# Side-chain swaps in a minibinder against a carboxymuconolactone decarboxylase-like protein

This site poses a problem of mixed chemistry: a binder must cover nonpolar side chains while accommodating the charged groups and loop backbone among them. The target was a carboxymuconolactone decarboxylase-like domain-containing protein from Bacteroidota, and the binder was a helical, 71-residue minibinder.

Target sequence: MNTLQPLTMEQANENSQAIFTGIKSKIGMLPNLYATMGVSDKLLGGFLSFTELLKSGEFSAKEYEAIALATSQANGCAYCLSAHTAIGKMNGFSEADTIALRTNTIADKKLNALVTLASAFVNTKGHPSDSSVQNFFEAGYNKSAFAELIAIVSLTTITNTVFHNGGFEIDFPKAQNLEHLQTV

Starting binder: SDPRAVRANVLNFIEFMGLNKEFENRILGQKSREGRYRAFRKAMESFNDFFGASVDLDEAFEVFLEEIKKQ

All structures and binding effects were computed, and confirming them would take experiments. Each round swapped binder residues in the best design so far.

## Round 1: S46D

S46D replaced a helix 3 serine that lay against target K26. The swap likely made the binder looser than the starting design and was dropped. Aspartate still touched that lysine but formed no salt bridge. New contacts from binder N12 and L19 to target K89 and F172, respectively, left the loss unexplained.

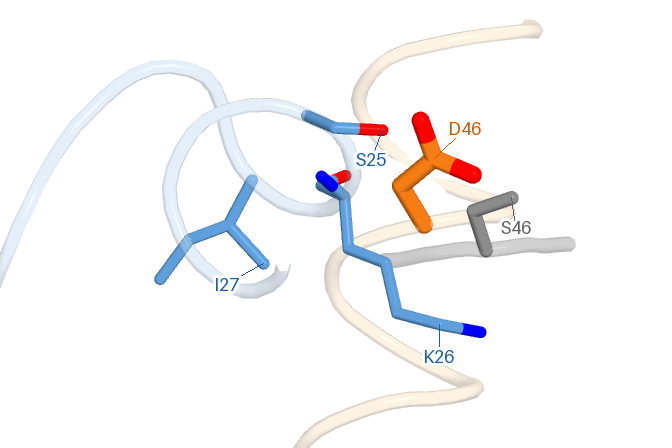
S46D beside target S25, K26 and I27, with the old side chain gray, the new one orange and target residues blue. In every panel, a dashed line is a polar contact in that particular model; the description keeps to bonds found in a majority of the models.

## Round 2: N9S

N9S shortened a helix 1 residue resting on target M90. Judged against the starting design, it conferred greatly improved predicted binding and was kept. Serine retained that contact, while binder E15 lost target P173. The smaller side chain may fit more easily, though the contacts did not explain so large a gain.

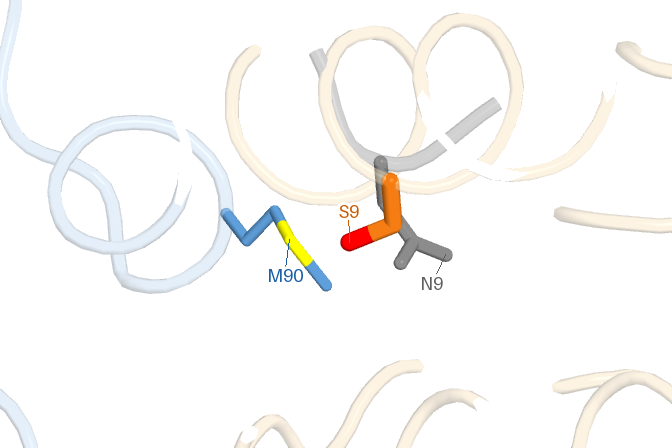
N9S beside target M90.

## Round 3: F51E

In helix 3, F51E replaced a ring nestled among target I27, I87, M90 and F172. The variant fell far short of the best design so far in predicted binding and was discarded. It could not be placed reliably, probably because burying a charge among nonpolar groups is costly.

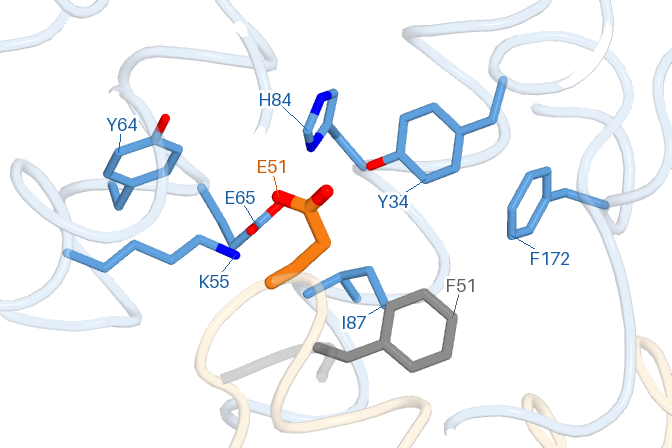
F51E with nearby target residues, including Y34, I87 and F172.

## Round 4: V55L

V55L enlarged a loop residue that grazed target M90. The binder's modelled hold loosened, so valine stayed. Leucine found no lasting contact, and binder F51 lost target F172, suggesting that the extra bulk disturbed neighboring packing.

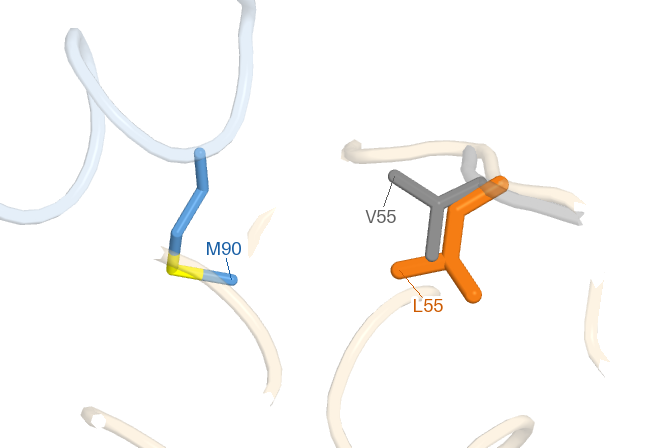
V55L near target M90.

## Round 5: S9R/F16Q/A53L

S9R/F16Q/A53L changed two residues touching target M90, binder S9 and loop residue A53, and a helix 1 ring contacting target I27, M29 and F172. The set likely made a much looser binder and was rejected. No dependable binding arrangement emerged. Lost aromatic packing or crowding could have been responsible, but no swap was isolated.

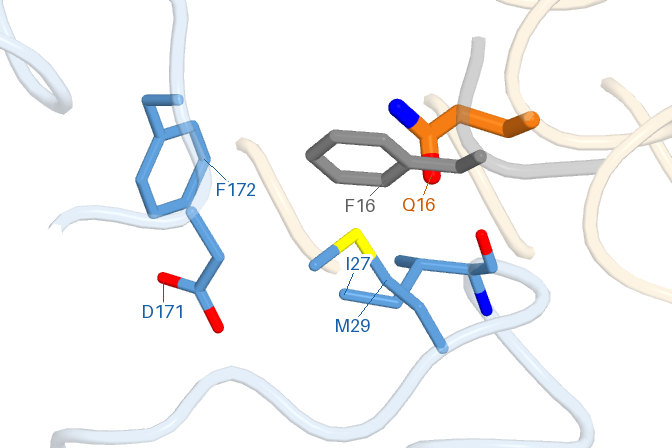
F16Q among target I27, M29, D171 and F172.

## Round 6: L19F

L19F altered a helix 1 leucine lying on target M29. It conferred essentially no change in computed binding, and leucine was retained. Phenylalanine met the same methionine, so either nonpolar side chain appeared adequate.

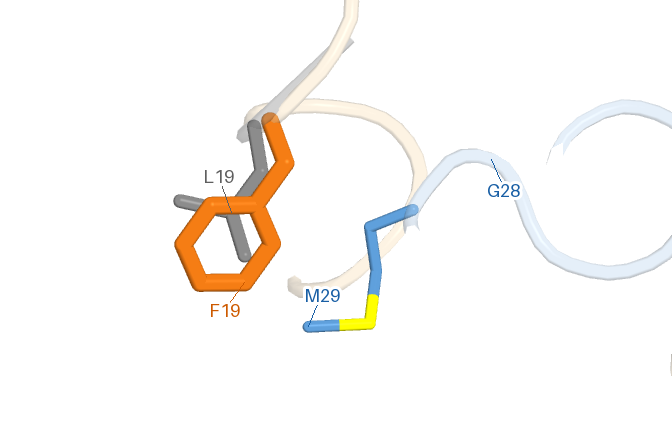
L19F beside target G28 and M29.

## Round 7: E15Y

E15Y replaced a helix 1 glutamate that had no persistent target contact. This variant outperformed the best design so far in predicted binding and was carried forward. Tyrosine lay along target D171, F172 and P173 and hydrogen-bonded to the F172 backbone, probably helping by engaging that loop. Binder N12 also gained packing against target A86, and binder F23 against target I27.

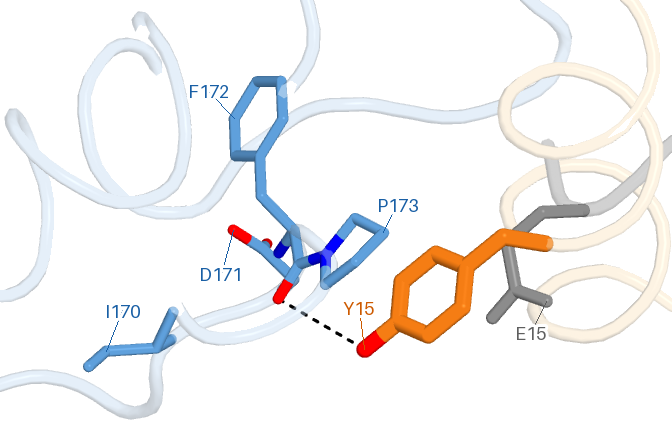
E15Y beside target I170, D171, F172 and P173.

## Round 8: R4L/A5S/F23Q

R4L/A5S/F23Q changed two helix 1 residues skimming the region around target G92, and a helix 2 ring covering target I27 and G28. The predicted hold weakened, and the set was dropped. Binder L4 met target S94 and binder S5 hydrogen-bonded to the target G92 backbone, but glutamine only brushed the ring's former partners. That loss may have outweighed the gains, although the effects were not separated.

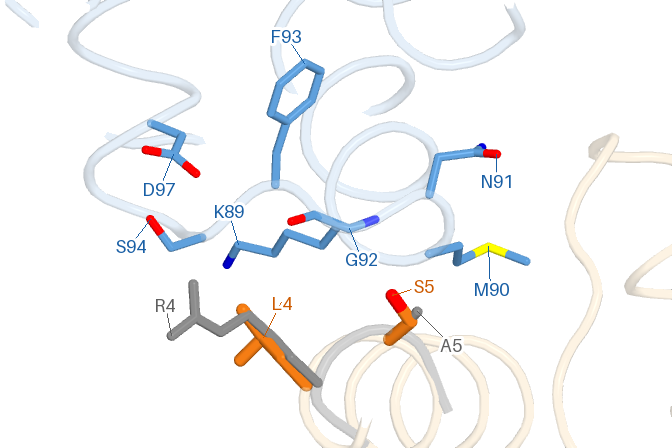
R4L and A5S near target residues including K89, G92, S94 and D97.

## Round 9: F47Y

F47Y added a hydroxyl to a helix 3 residue that contacted target I27 and M90 and shared a backbone hydrogen bond with target K26. The swap likely made a looser binder and was not kept. Those contacts survived, but binder N12 lost its hydrogen bond and packing with target A86, hinting that the hydroxyl shifted the interface.

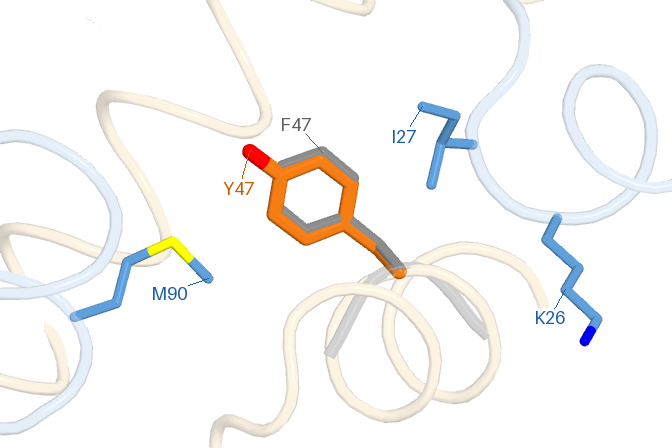
F47Y among target K26, I27 and M90.

## Round 10: F23Y

F23Y modified the helix 2 ring over target I27 and G28. Against the best design so far, it conferred no appreciable change in predicted binding, so phenylalanine stayed. Tyrosine kept both contacts, and its hydroxyl apparently had room but added little.

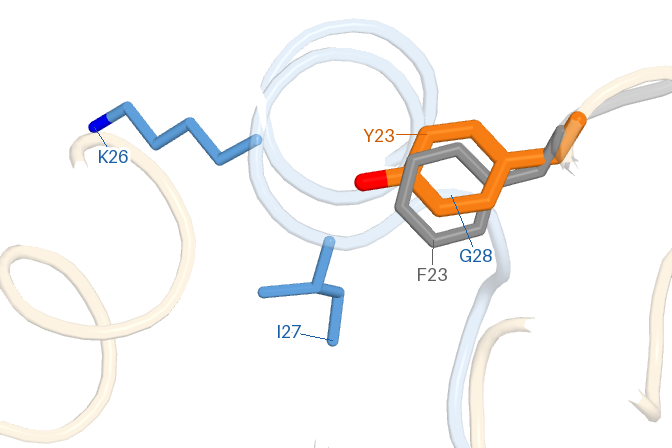
F23Y beside target K26, I27 and G28.

## Round 11: A8Y

A8Y enlarged a helix 1 alanine touching target K89. The variant underperformed the best design so far in modelled binding and was set aside. Tyrosine still met that lysine, and contacts appeared elsewhere, including a hydrogen bond from binder S9 to the target M90 backbone. The contacts did not account for the decline.

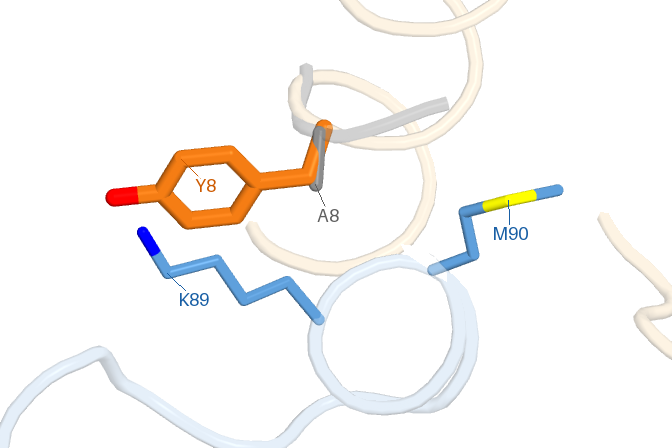
A8Y beside target K89 and M90.

## Round 12: S46D

S46D was tried again, now with the serine both touching target K26 and hydrogen-bonding to its backbone. The computed hold was about unchanged, and serine remained. Aspartate kept the packing without the hydrogen bond. In neither background did an acid beside this lysine offer a predicted benefit.

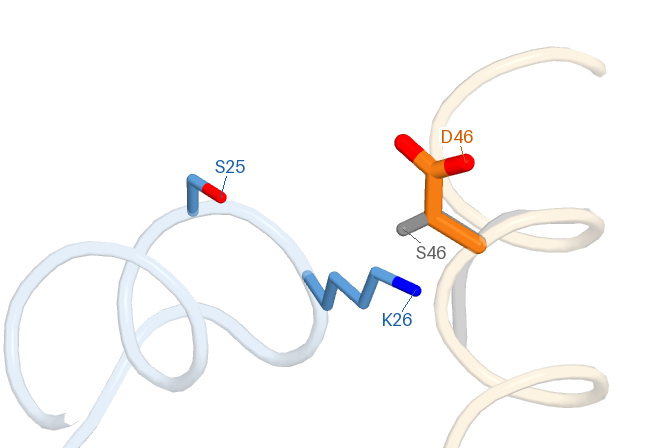
S46D beside target S25 and K26.

## Round 13: F16V/F47Y/F50H

F16V/F47Y/F50H changed three rings surrounding target I27, of which binder F50, in helix 3, also reached target I23, K26 and Y34. The combination likely made a far looser binder and was discarded. Its placement was uncertain, plausibly because smaller or more polar side chains eroded the nonpolar cluster. F47Y had been unfavorable alone, but each swap's share here was unknown.

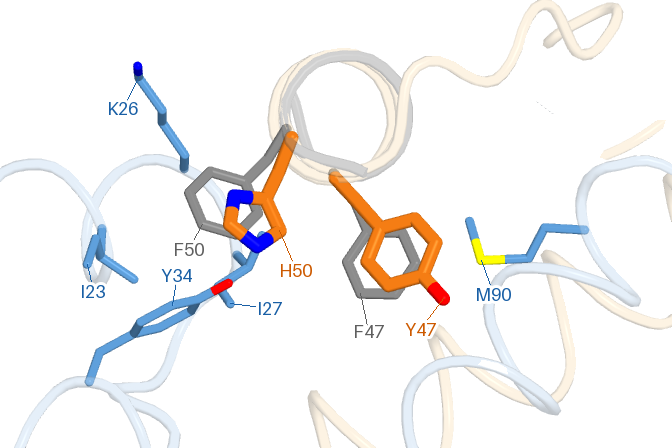
F50H and F47Y, overlaid on the earlier design's pose, with target I23, K26, I27, Y34 and M90.

## Round 14: G52L

G52L replaced a loop glycine that lightly touched target A61 and N91. It conferred sharply diminished predicted binding and was rejected. Leucine reached target K55, which did not explain the loss. The loop may need a backbone shape that glycine adopts more readily.

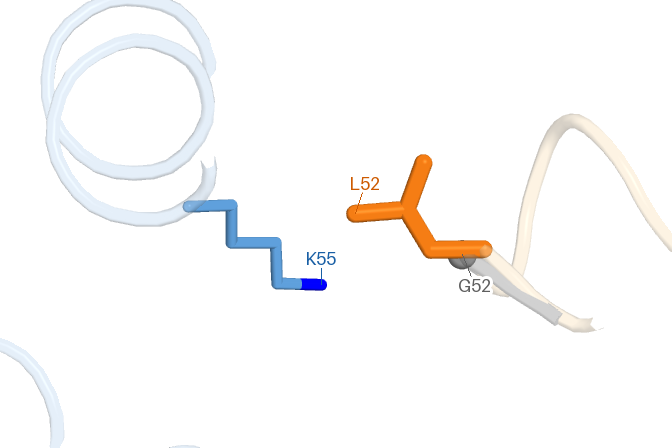
G52L beside target K55.

## Round 15: A5Y

A5Y enlarged a helix 1 alanine in glancing contact with target K89, M90, N91 and G92. The variant trailed the best design so far by a wide margin in computed binding, and alanine stayed. Tyrosine rested on target G92, where its bulk may have hindered the helix's approach.

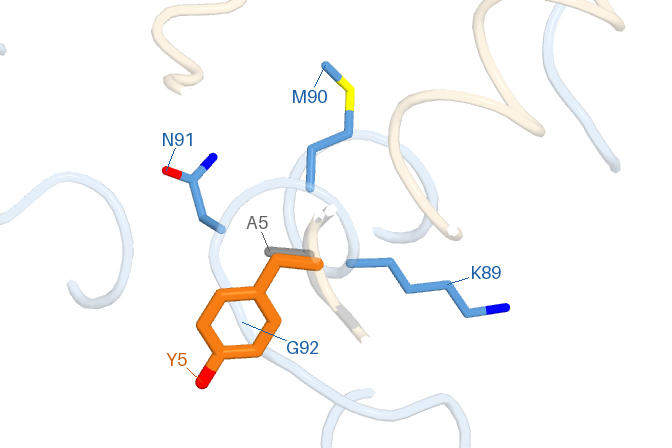
A5Y near target K89, M90, N91 and G92.

## Round 16: Y15F/N20R/F51N

Y15F/N20R/F51N changed the tyrosine hydrogen-bonded to target F172, a loop asparagine hydrogen-bonded to the target G28 backbone, and the ring among target I27, I87, M90 and F172. The predicted hold loosened greatly, and the set was dropped. No trustworthy complex resulted. A polar residue at binder position 51 was a plausible cause, as in round 3, but the other swaps could have contributed.

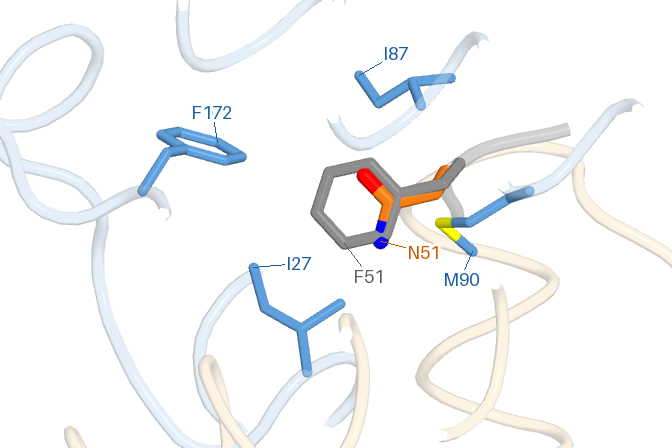
F51N, overlaid on the earlier design's pose, with target I27, I87, M90 and F172.

## Round 17: N12L

N12L replaced a helix 1 asparagine that touched target A86 and M90 and hydrogen-bonded to the A86 backbone. The swap likely made a tighter binder and was kept. Leucine bridged target A86, F172 and P173, and this nonpolar packing apparently outweighed the lost hydrogen bond.

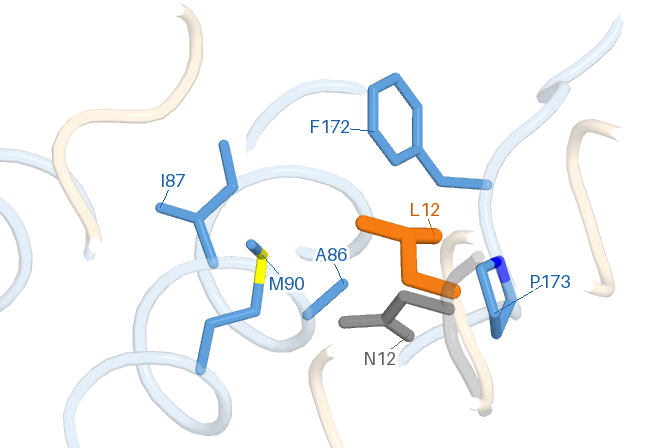
N12L among target A86, I87, M90, F172 and P173.

## Round 18: R33E/R36L/N48L

In helix 3, R33E/R36L/N48L replaced two arginines without stable target contacts and an asparagine grazing target M90. Together they conferred improved predicted binding and were retained. Contacts were essentially unchanged and offered no explanation. An effect on the binder's own helix or charge was possible, but no single swap could be credited.

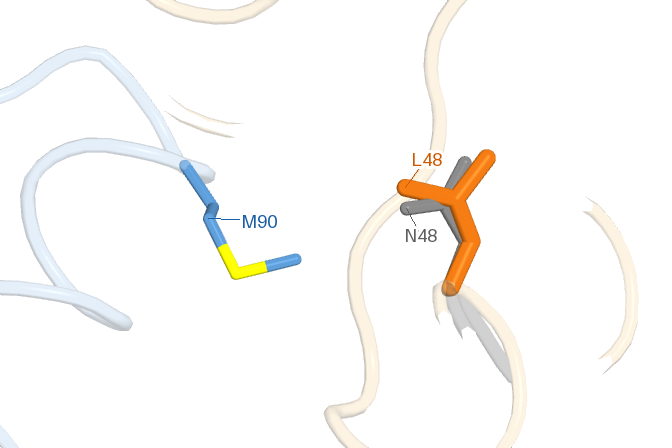
N48L near target M90.

## The resulting design

The best design overall carried N9S/N12L/E15Y/R33E/R36L/N48L. Its interface was modelled with confidence, and its predicted binding was far better than at the start.

Final binder: SDPRAVRASVLLFIYFMGLNKEFENRILGQKSEEGLYRAFRKAMESFLDFFGASVDLDEAFEVFLEEIKKQ

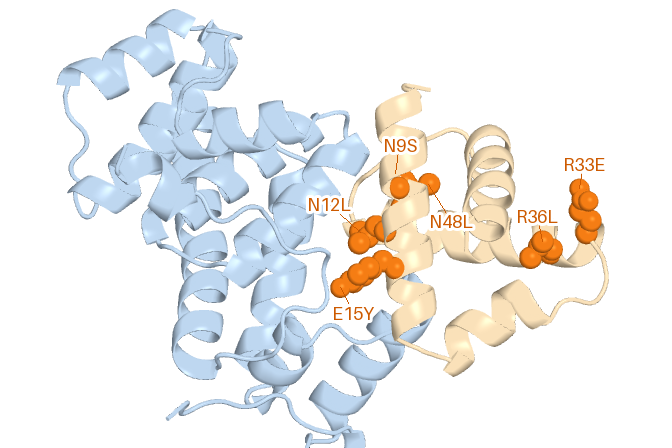
The final complex, with the target pale blue, the binder pale orange and side chains that differ from the start as orange spheres.

## What this target wants from a binder

The predictions favor a nonpolar center, with binder F16, F47, F50 and F51 covering target I27 and its neighbors, including M90 and F172. Beside it, they favor binder L12 and Y15 against target F172 and P173, and a small serine at binder position 9 against target M90. Binder position 19 accepted leucine or phenylalanine, and position 23 phenylalanine or tyrosine.

They argue against polar replacements in the phenylalanine cluster, most directly at binder positions 47 and 51, and against added bulk at binder A5, A8, G52 and V55. An acid at binder position 46 brought no predicted advantage, and extra contacts alone did not ensure tighter predicted binding.